Scientist: The target is D-aminoacyl-tRNA deacylase: MRAVVQRVSQASVMVGEEMKSSISSGILALIGIEQDDTLDDMNYMVDKILNLRIFNDSRGIMNLSLLDLNLELLGVSQFTLYGDTRKGRRPSYNKAASPDHARKLFSDLEEMFLQRHQRCRFGEFQAHMDVSLMNDGPVTLLIDSRKEF

The starting minibinder is: GKSFEIIFNEPDVKAKISFDDKKVEIDLLIAKLGKGSEKFFIALAELLQSQPGKEVKLKISYLH

Predicted starting complex, target first:
Amino acid sequence: MRAVVQRVSQASVMVGEEMKSSISSGILALIGIEQDDTLDDMNYMVDKILNLRIFNDSRGIMNLSLLDLNLELLGVSQFTLYGDTRKGRRPSYNKAASPDHARKLFSDLEEMFLQRHQRCRFGEFQAHMDVSLMNDGPVTLLIDSRKEF
Amino acid sequence: GKSFEIIFNEPDVKAKISFDDKKVEIDLLIAKLGKGSEKFFIALAELLQSQPGKEVKLKISYLH
């Protein structure tokens, strides 16, 4: 599981002409979910994002997390369908690219974020999305739960 | 100010990034997300680190 984390003063997601989600100060996370991601990958990503020390304390030092300041998260998650990387090969009984599995991974990740921080907002699963943000800083981080980059 | 464009053209991800002294606009066309999109995530992180205080607009679409 990979994410680009951006510190923002504002962020929003539009689906069509309708505002789906918006936040003020906090984090925008663009999260790439892979089909073989596990609960451990989700736990790592959620814990890492919510506890990153990227917000300034009273001395101007980045020593505070999203949780410390009770700020907002806007998560925009994308999902990789299994089978597209195995062109020319077809293991018929092990192919597990299903809409239910994809939806479950997305739902589990969102639930895990919300269990630890109620001020999380999300985009819409498999929708065309217009994302707007105001870059605060900048502070940008790339996170990989498998350390592969 | 001057404007700049960066074209990202990978099998899994196509993107056009346009920026000037005030804003960044990103048209992102995702064929599929997977390990092949790592280059795009790295490039995006590096660009955003160089663009302080700018509004960023990101359009996310899927290729059929």

Where do they meet?

Colleague: Every structure and binding outcome here comes from computer prediction, not measurement. The binder's fourth strand pairs with the target strand running from M129 to N135. Alongside it, the binder's helix covers a largely hydrophobic patch that includes target V4 and L142, with target R2 at one edge.

Scientist: What does the first round, L58→A/K59→Q, do?

Colleague: It ranks worse, and the model cannot place the binder reliably. In the template, our best design so far, L58 rests against target L30 and V131, while K59 only grazes M129 and D130. Alanine probably leaves a hydrophobic gap, though the mutations aren't tested separately.

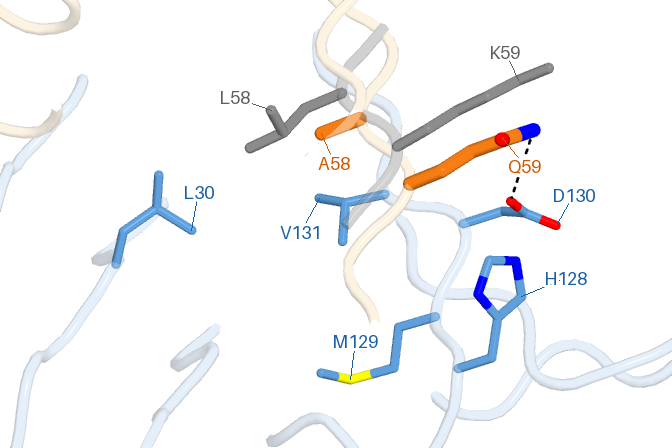
L58→A/K59→Q near target L30 and H128 to V131, with old side chains gray, new ones orange and target residues blue. Only one of the repeated predictions is pictured each time, with dashes for its possible hydrogen bonds; only those that persist from model to model count as bonds in the text.

Scientist: And E55→V?

Colleague: It is predicted to be tolerated, with no gain, so the template stays. Both side chains on this pairing strand lie against target M134, suggesting that the contact doesn't need a charge.

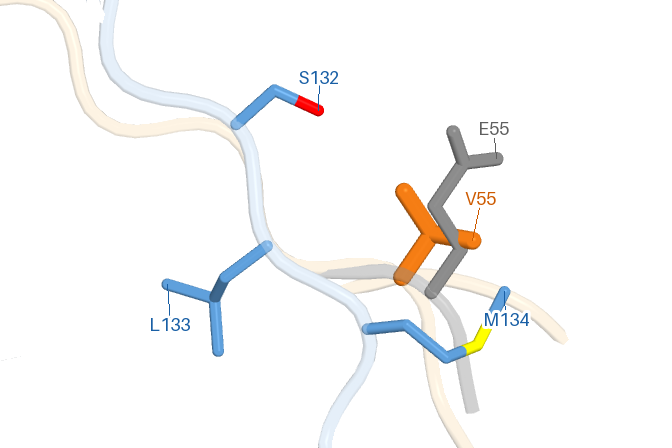
E55→V beside target S132, L133 and M134.

Scientist: How does K35→T/L48→E fare?

Colleague: Predicted binding is reduced, with no dependable pose. Binder K35, in a loop, only brushes target R2 and E148, whereas L48, in the helix, nestles against target Q6 and T140. Burying a charge there may be costly, but K35→T could contribute too.

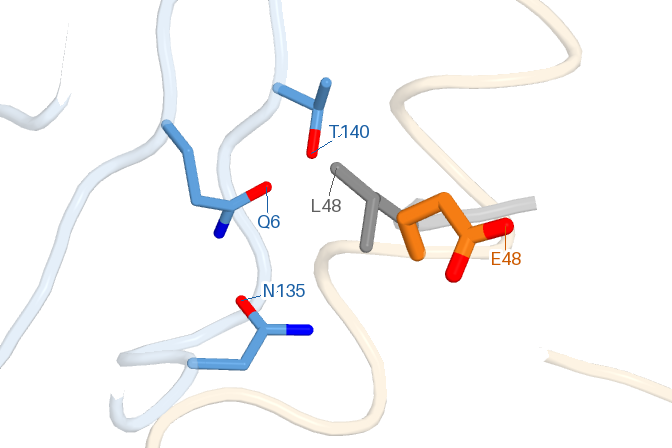
L48→E near target Q6, N135 and T140, with the variant laid onto the earlier design's pose.

Scientist: What about V56→I?

Colleague: Predicted binding is essentially unchanged. Isoleucine keeps valine's backbone hydrogen bond and side-chain contact with target L133, and also reaches N135. The extra methyl group seems to fit this template without benefit, and isn't kept.

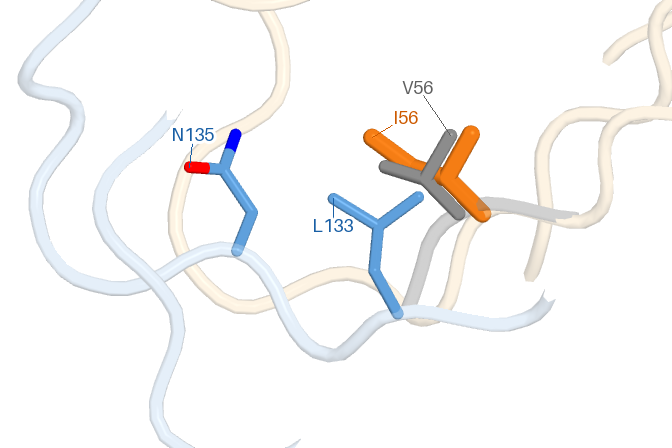
V56→I beside target L133 and N135.

Scientist: What happens with L48→N/P52→W?

Colleague: The pair is predicted to be damaging, and the binder's position becomes uncertain. Asparagine puts a polar group where leucine met target Q6 and T140. Tryptophan adds bulk and removes proline's rigidity in a loop skimming target N135, G137 and P138. Either could be responsible.

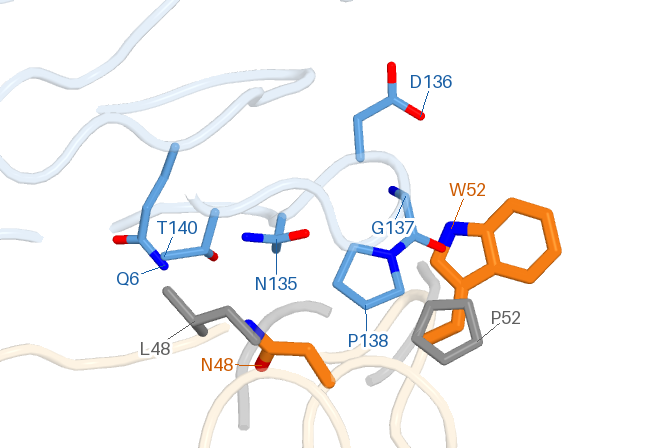
L48→N/P52→W near target Q6, T140 and N135 to P138.

Scientist: And Y62→T?

Colleague: It ranks about the same, so tyrosine stays. Near the end of the pairing strand, the ring leans on target Q126, and threonine touches both Q126 and A127. This template apparently doesn't need an aromatic there.

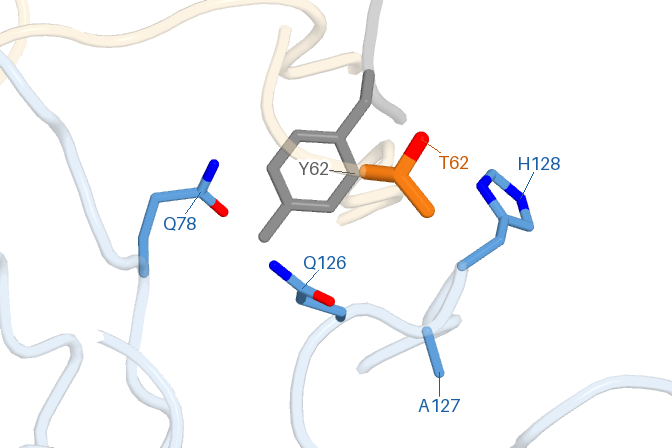
Y62→T near target Q78, Q126, A127 and H128.

Scientist: How about E38→D/V56→I?

Colleague: Together they are predicted to be tolerated, but aren't adopted. In the binder's helix, E38 lies against target R2 and F149, near the like charge of D144. The shorter aspartate forms a salt bridge with R2 instead, and I56 again reaches target N135. Those contacts bring no net gain.

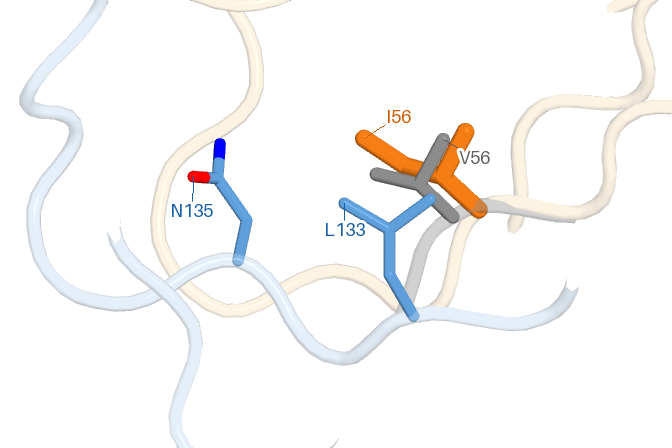
V56→I, from the paired mutation, beside target L133 and N135.

Scientist: What comes of N9→D/L63→I?

Colleague: The modelled interaction gets much stronger, and this becomes the template. Neither position, on the first and fourth strands, holds a lasting target contact before or after. Elsewhere, binder F41 gains contacts with target R2 and G32, and binder L44 with target L30, while binder L48 and G53 lose backbone hydrogen bonds to N135. The helix may sit better, but the contacts don't reveal why, or which mutation matters.

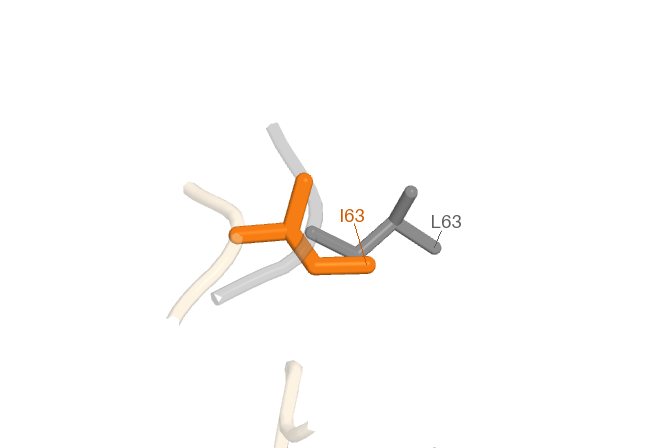
L63→I, with no target residue close enough to draw.

Scientist: What does E5→D do to that template?

Colleague: It ranks far worse. Neither acid, on the binder's first strand, engages the target steadily. Yet binder I30 leaves target Q78, and binder L33 and S37 lose hydrogen bonds to T80 and R2, although L48 regains its bond to N135. Aspartate generally suits strands less than glutamate, so an effect through the fold is possible.

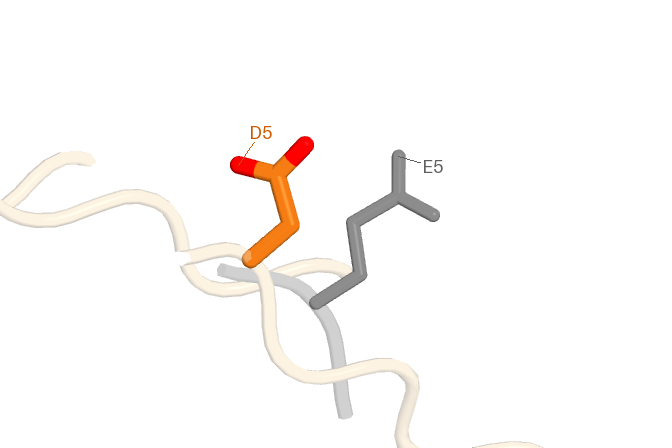
E5→D, with the old binder laid onto the new pose and no target residue close enough to draw.

Scientist: And V56→I on this template?

Colleague: Here it is predicted to be very damaging. Locally it looks as before, holding target L133 and reaching N135. Binder F41 gains target A3 and L48 bonds to N135, but L44 loses target L30. Perhaps this arrangement has less room for the methyl group. Tolerance on one template needn't transfer to another.

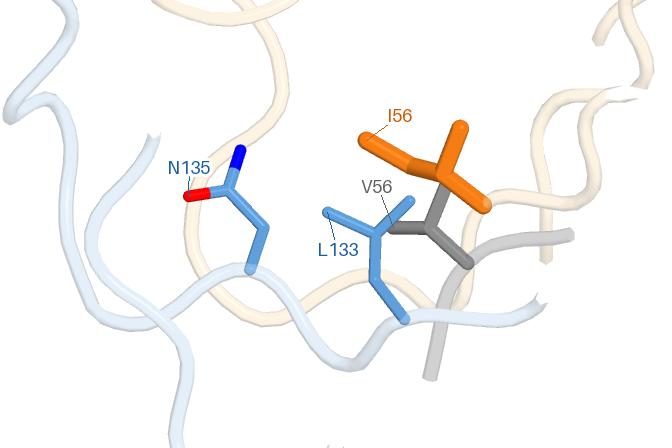
V56→I next to target L133 and N135.

Scientist: What about E38→G/Q49→S?

Colleague: Predicted binding is sharply reduced, and no trustworthy pose emerges. In this template, binder E38 forms a salt bridge with target R2, while Q49 touches target P138 and hydrogen-bonds to T140. Glycine removes the charge and may loosen the helix, and serine is probably too short to replace glutamine. Their shares can't be separated.

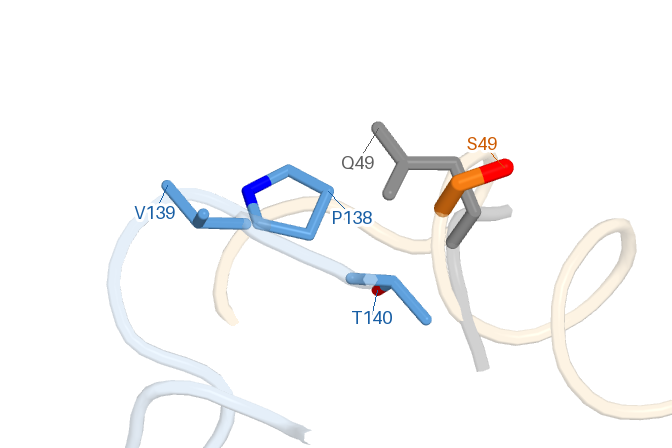
Q49→S near target P138, V139 and T140.

Scientist: How does S61→L do?

Colleague: The modelled interaction gets much weaker. Serine, on the pairing strand, hydrogen-bonds to target H128, which leucine can only lean against. Contacts shift elsewhere too: binder L33 trades its bond to target T80 for contact with E34, and binder F41 and A45 lose G32 and V4. A small polar side chain seems to suit this spot.

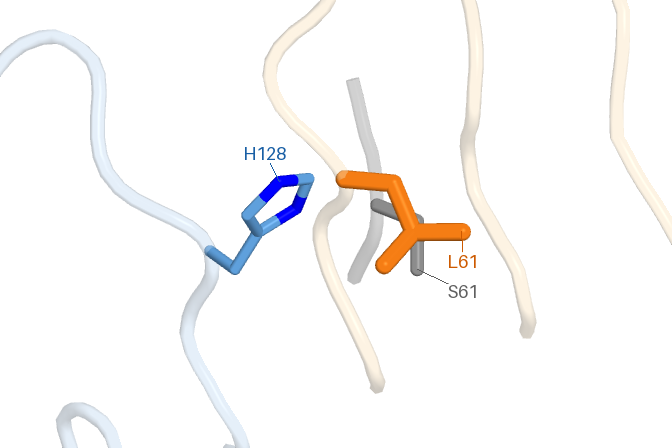
S61→L beside target H128.

Scientist: And L58→F?

Colleague: It ranks far worse, with the binder's placement left in doubt. Leucine fits among target L30, V131 and L133, and the rigid ring is probably too bulky. Together with the alanine round, this suggests that size matters as well as hydrophobicity.

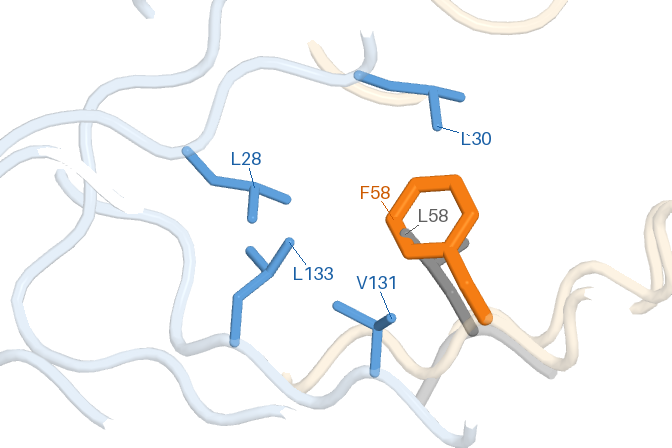
L58→F among target L28, L30, V131 and L133.

Scientist: What happens with E38→Y/V56→I?

Colleague: Predicted binding is greatly reduced. Tyrosine lies against target R2 and F149 but cannot form the salt bridge, and I56 reaches N135 as before. Binder Y62 loses target Q78 and its bond to the F79 backbone, despite added bonds to N135. Since V56→I alone is heavily penalized on this template, tyrosine's effect is unclear.

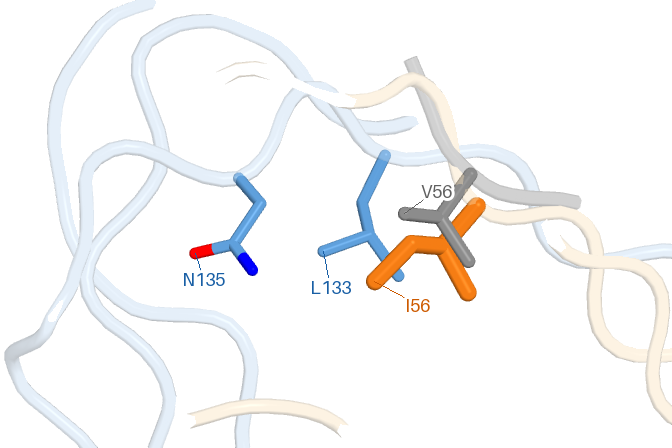
V56→I, from the pair with E38→Y, beside target L133 and N135.

Scientist: How about D12→S/E38→L?

Colleague: That is predicted to be strongly damaging. Binder D12, in a loop, brushes target Y82, while serine makes no lasting contact. L38 touches target R2 and F149 without the salt bridge, and binder I30, L33 and Q49 lose their holds on Q78, T80 and P138. Losing the charge at 38 is a plausible cause, but D12→S may share responsibility.

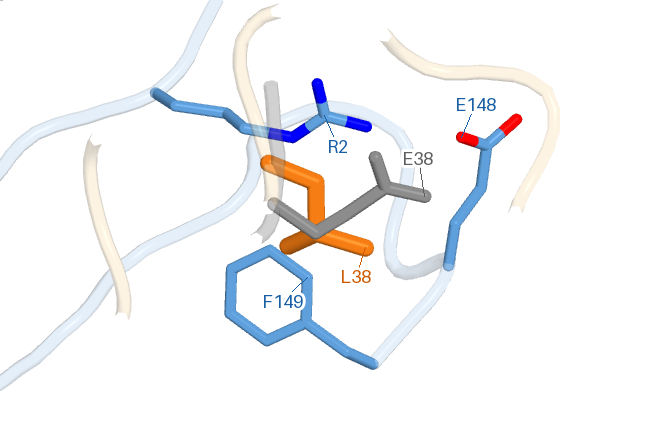
E38→L near target R2, E148 and F149.

Scientist: And D27→T?

Colleague: It is predicted to be advantageous and is carried forward. Neither residue, on the binder's third strand, makes steady contact with the target. Binder L48 and G53 recover their backbone bonds to target N135, and E55 gains a hydrogen bond to S132, while Q49 loses P138, L58 loses L133 and Y62 loses its bond to F79. Threonine favors strands and may steady the sheet, though the contacts don't establish that.

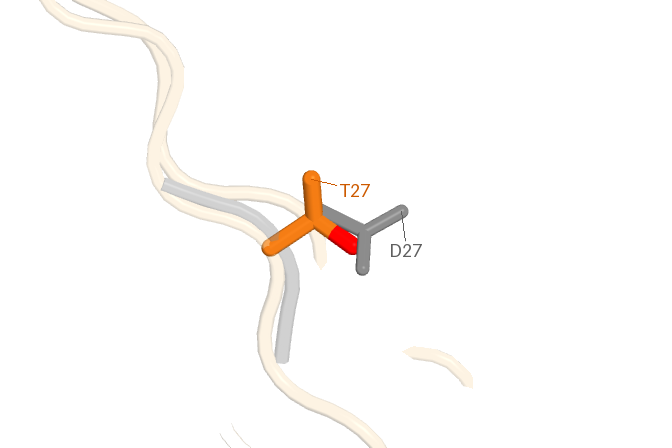
D27→T, with no target residue near enough to draw.

Scientist: Which design comes out best overall?

Colleague: The one carrying N9→D/D27→T/L63→I, which ranks far better than the start and has a confidently predicted interface: GKSFEIIFDEPDVKAKISFDDKKVEITLLIAKLGKGSEKFFIALAELLQSQPGKEVKLKISYIH

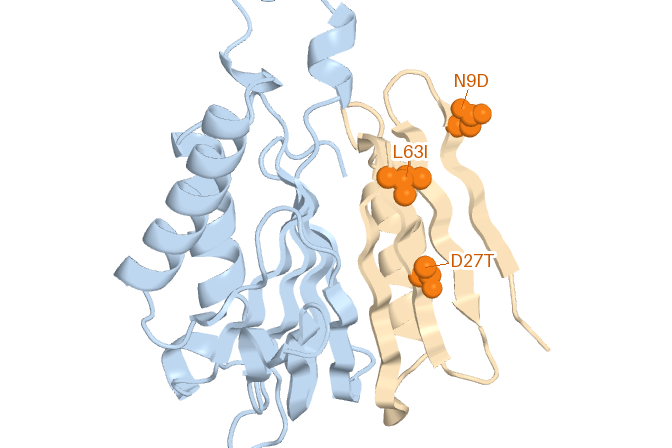
The whole final complex, with the target pale blue, the binder pale orange and side chains that differ from the start as orange spheres.

Scientist: So what does this target want from a binder?

Colleague: The predictions favor a strand paired along target M129 to N135, with valine at binder position 56, leucine at 58 and a small hydrogen-bonding residue at 61 for target H128. Beside it, they favor a helix whose hydrophobic F41, I42, L44 and A45 cover target V4, L30 and L142. The best design also has acids at 38 and 12 meeting target R2 and R86, and keeps L48 and Q49, though these positions are only varied in pairs.

They argue against extra bulk at 56, 58 or 61 and, less conclusively, against a polar residue at 48 or an uncharged one at 38. Positions 55 and 62 accept substitutions, at least on the starting template. All the retained mutations lie outside direct contact, so the binder's supporting strands deserve attention too, including keeping glutamate rather than aspartate at 5.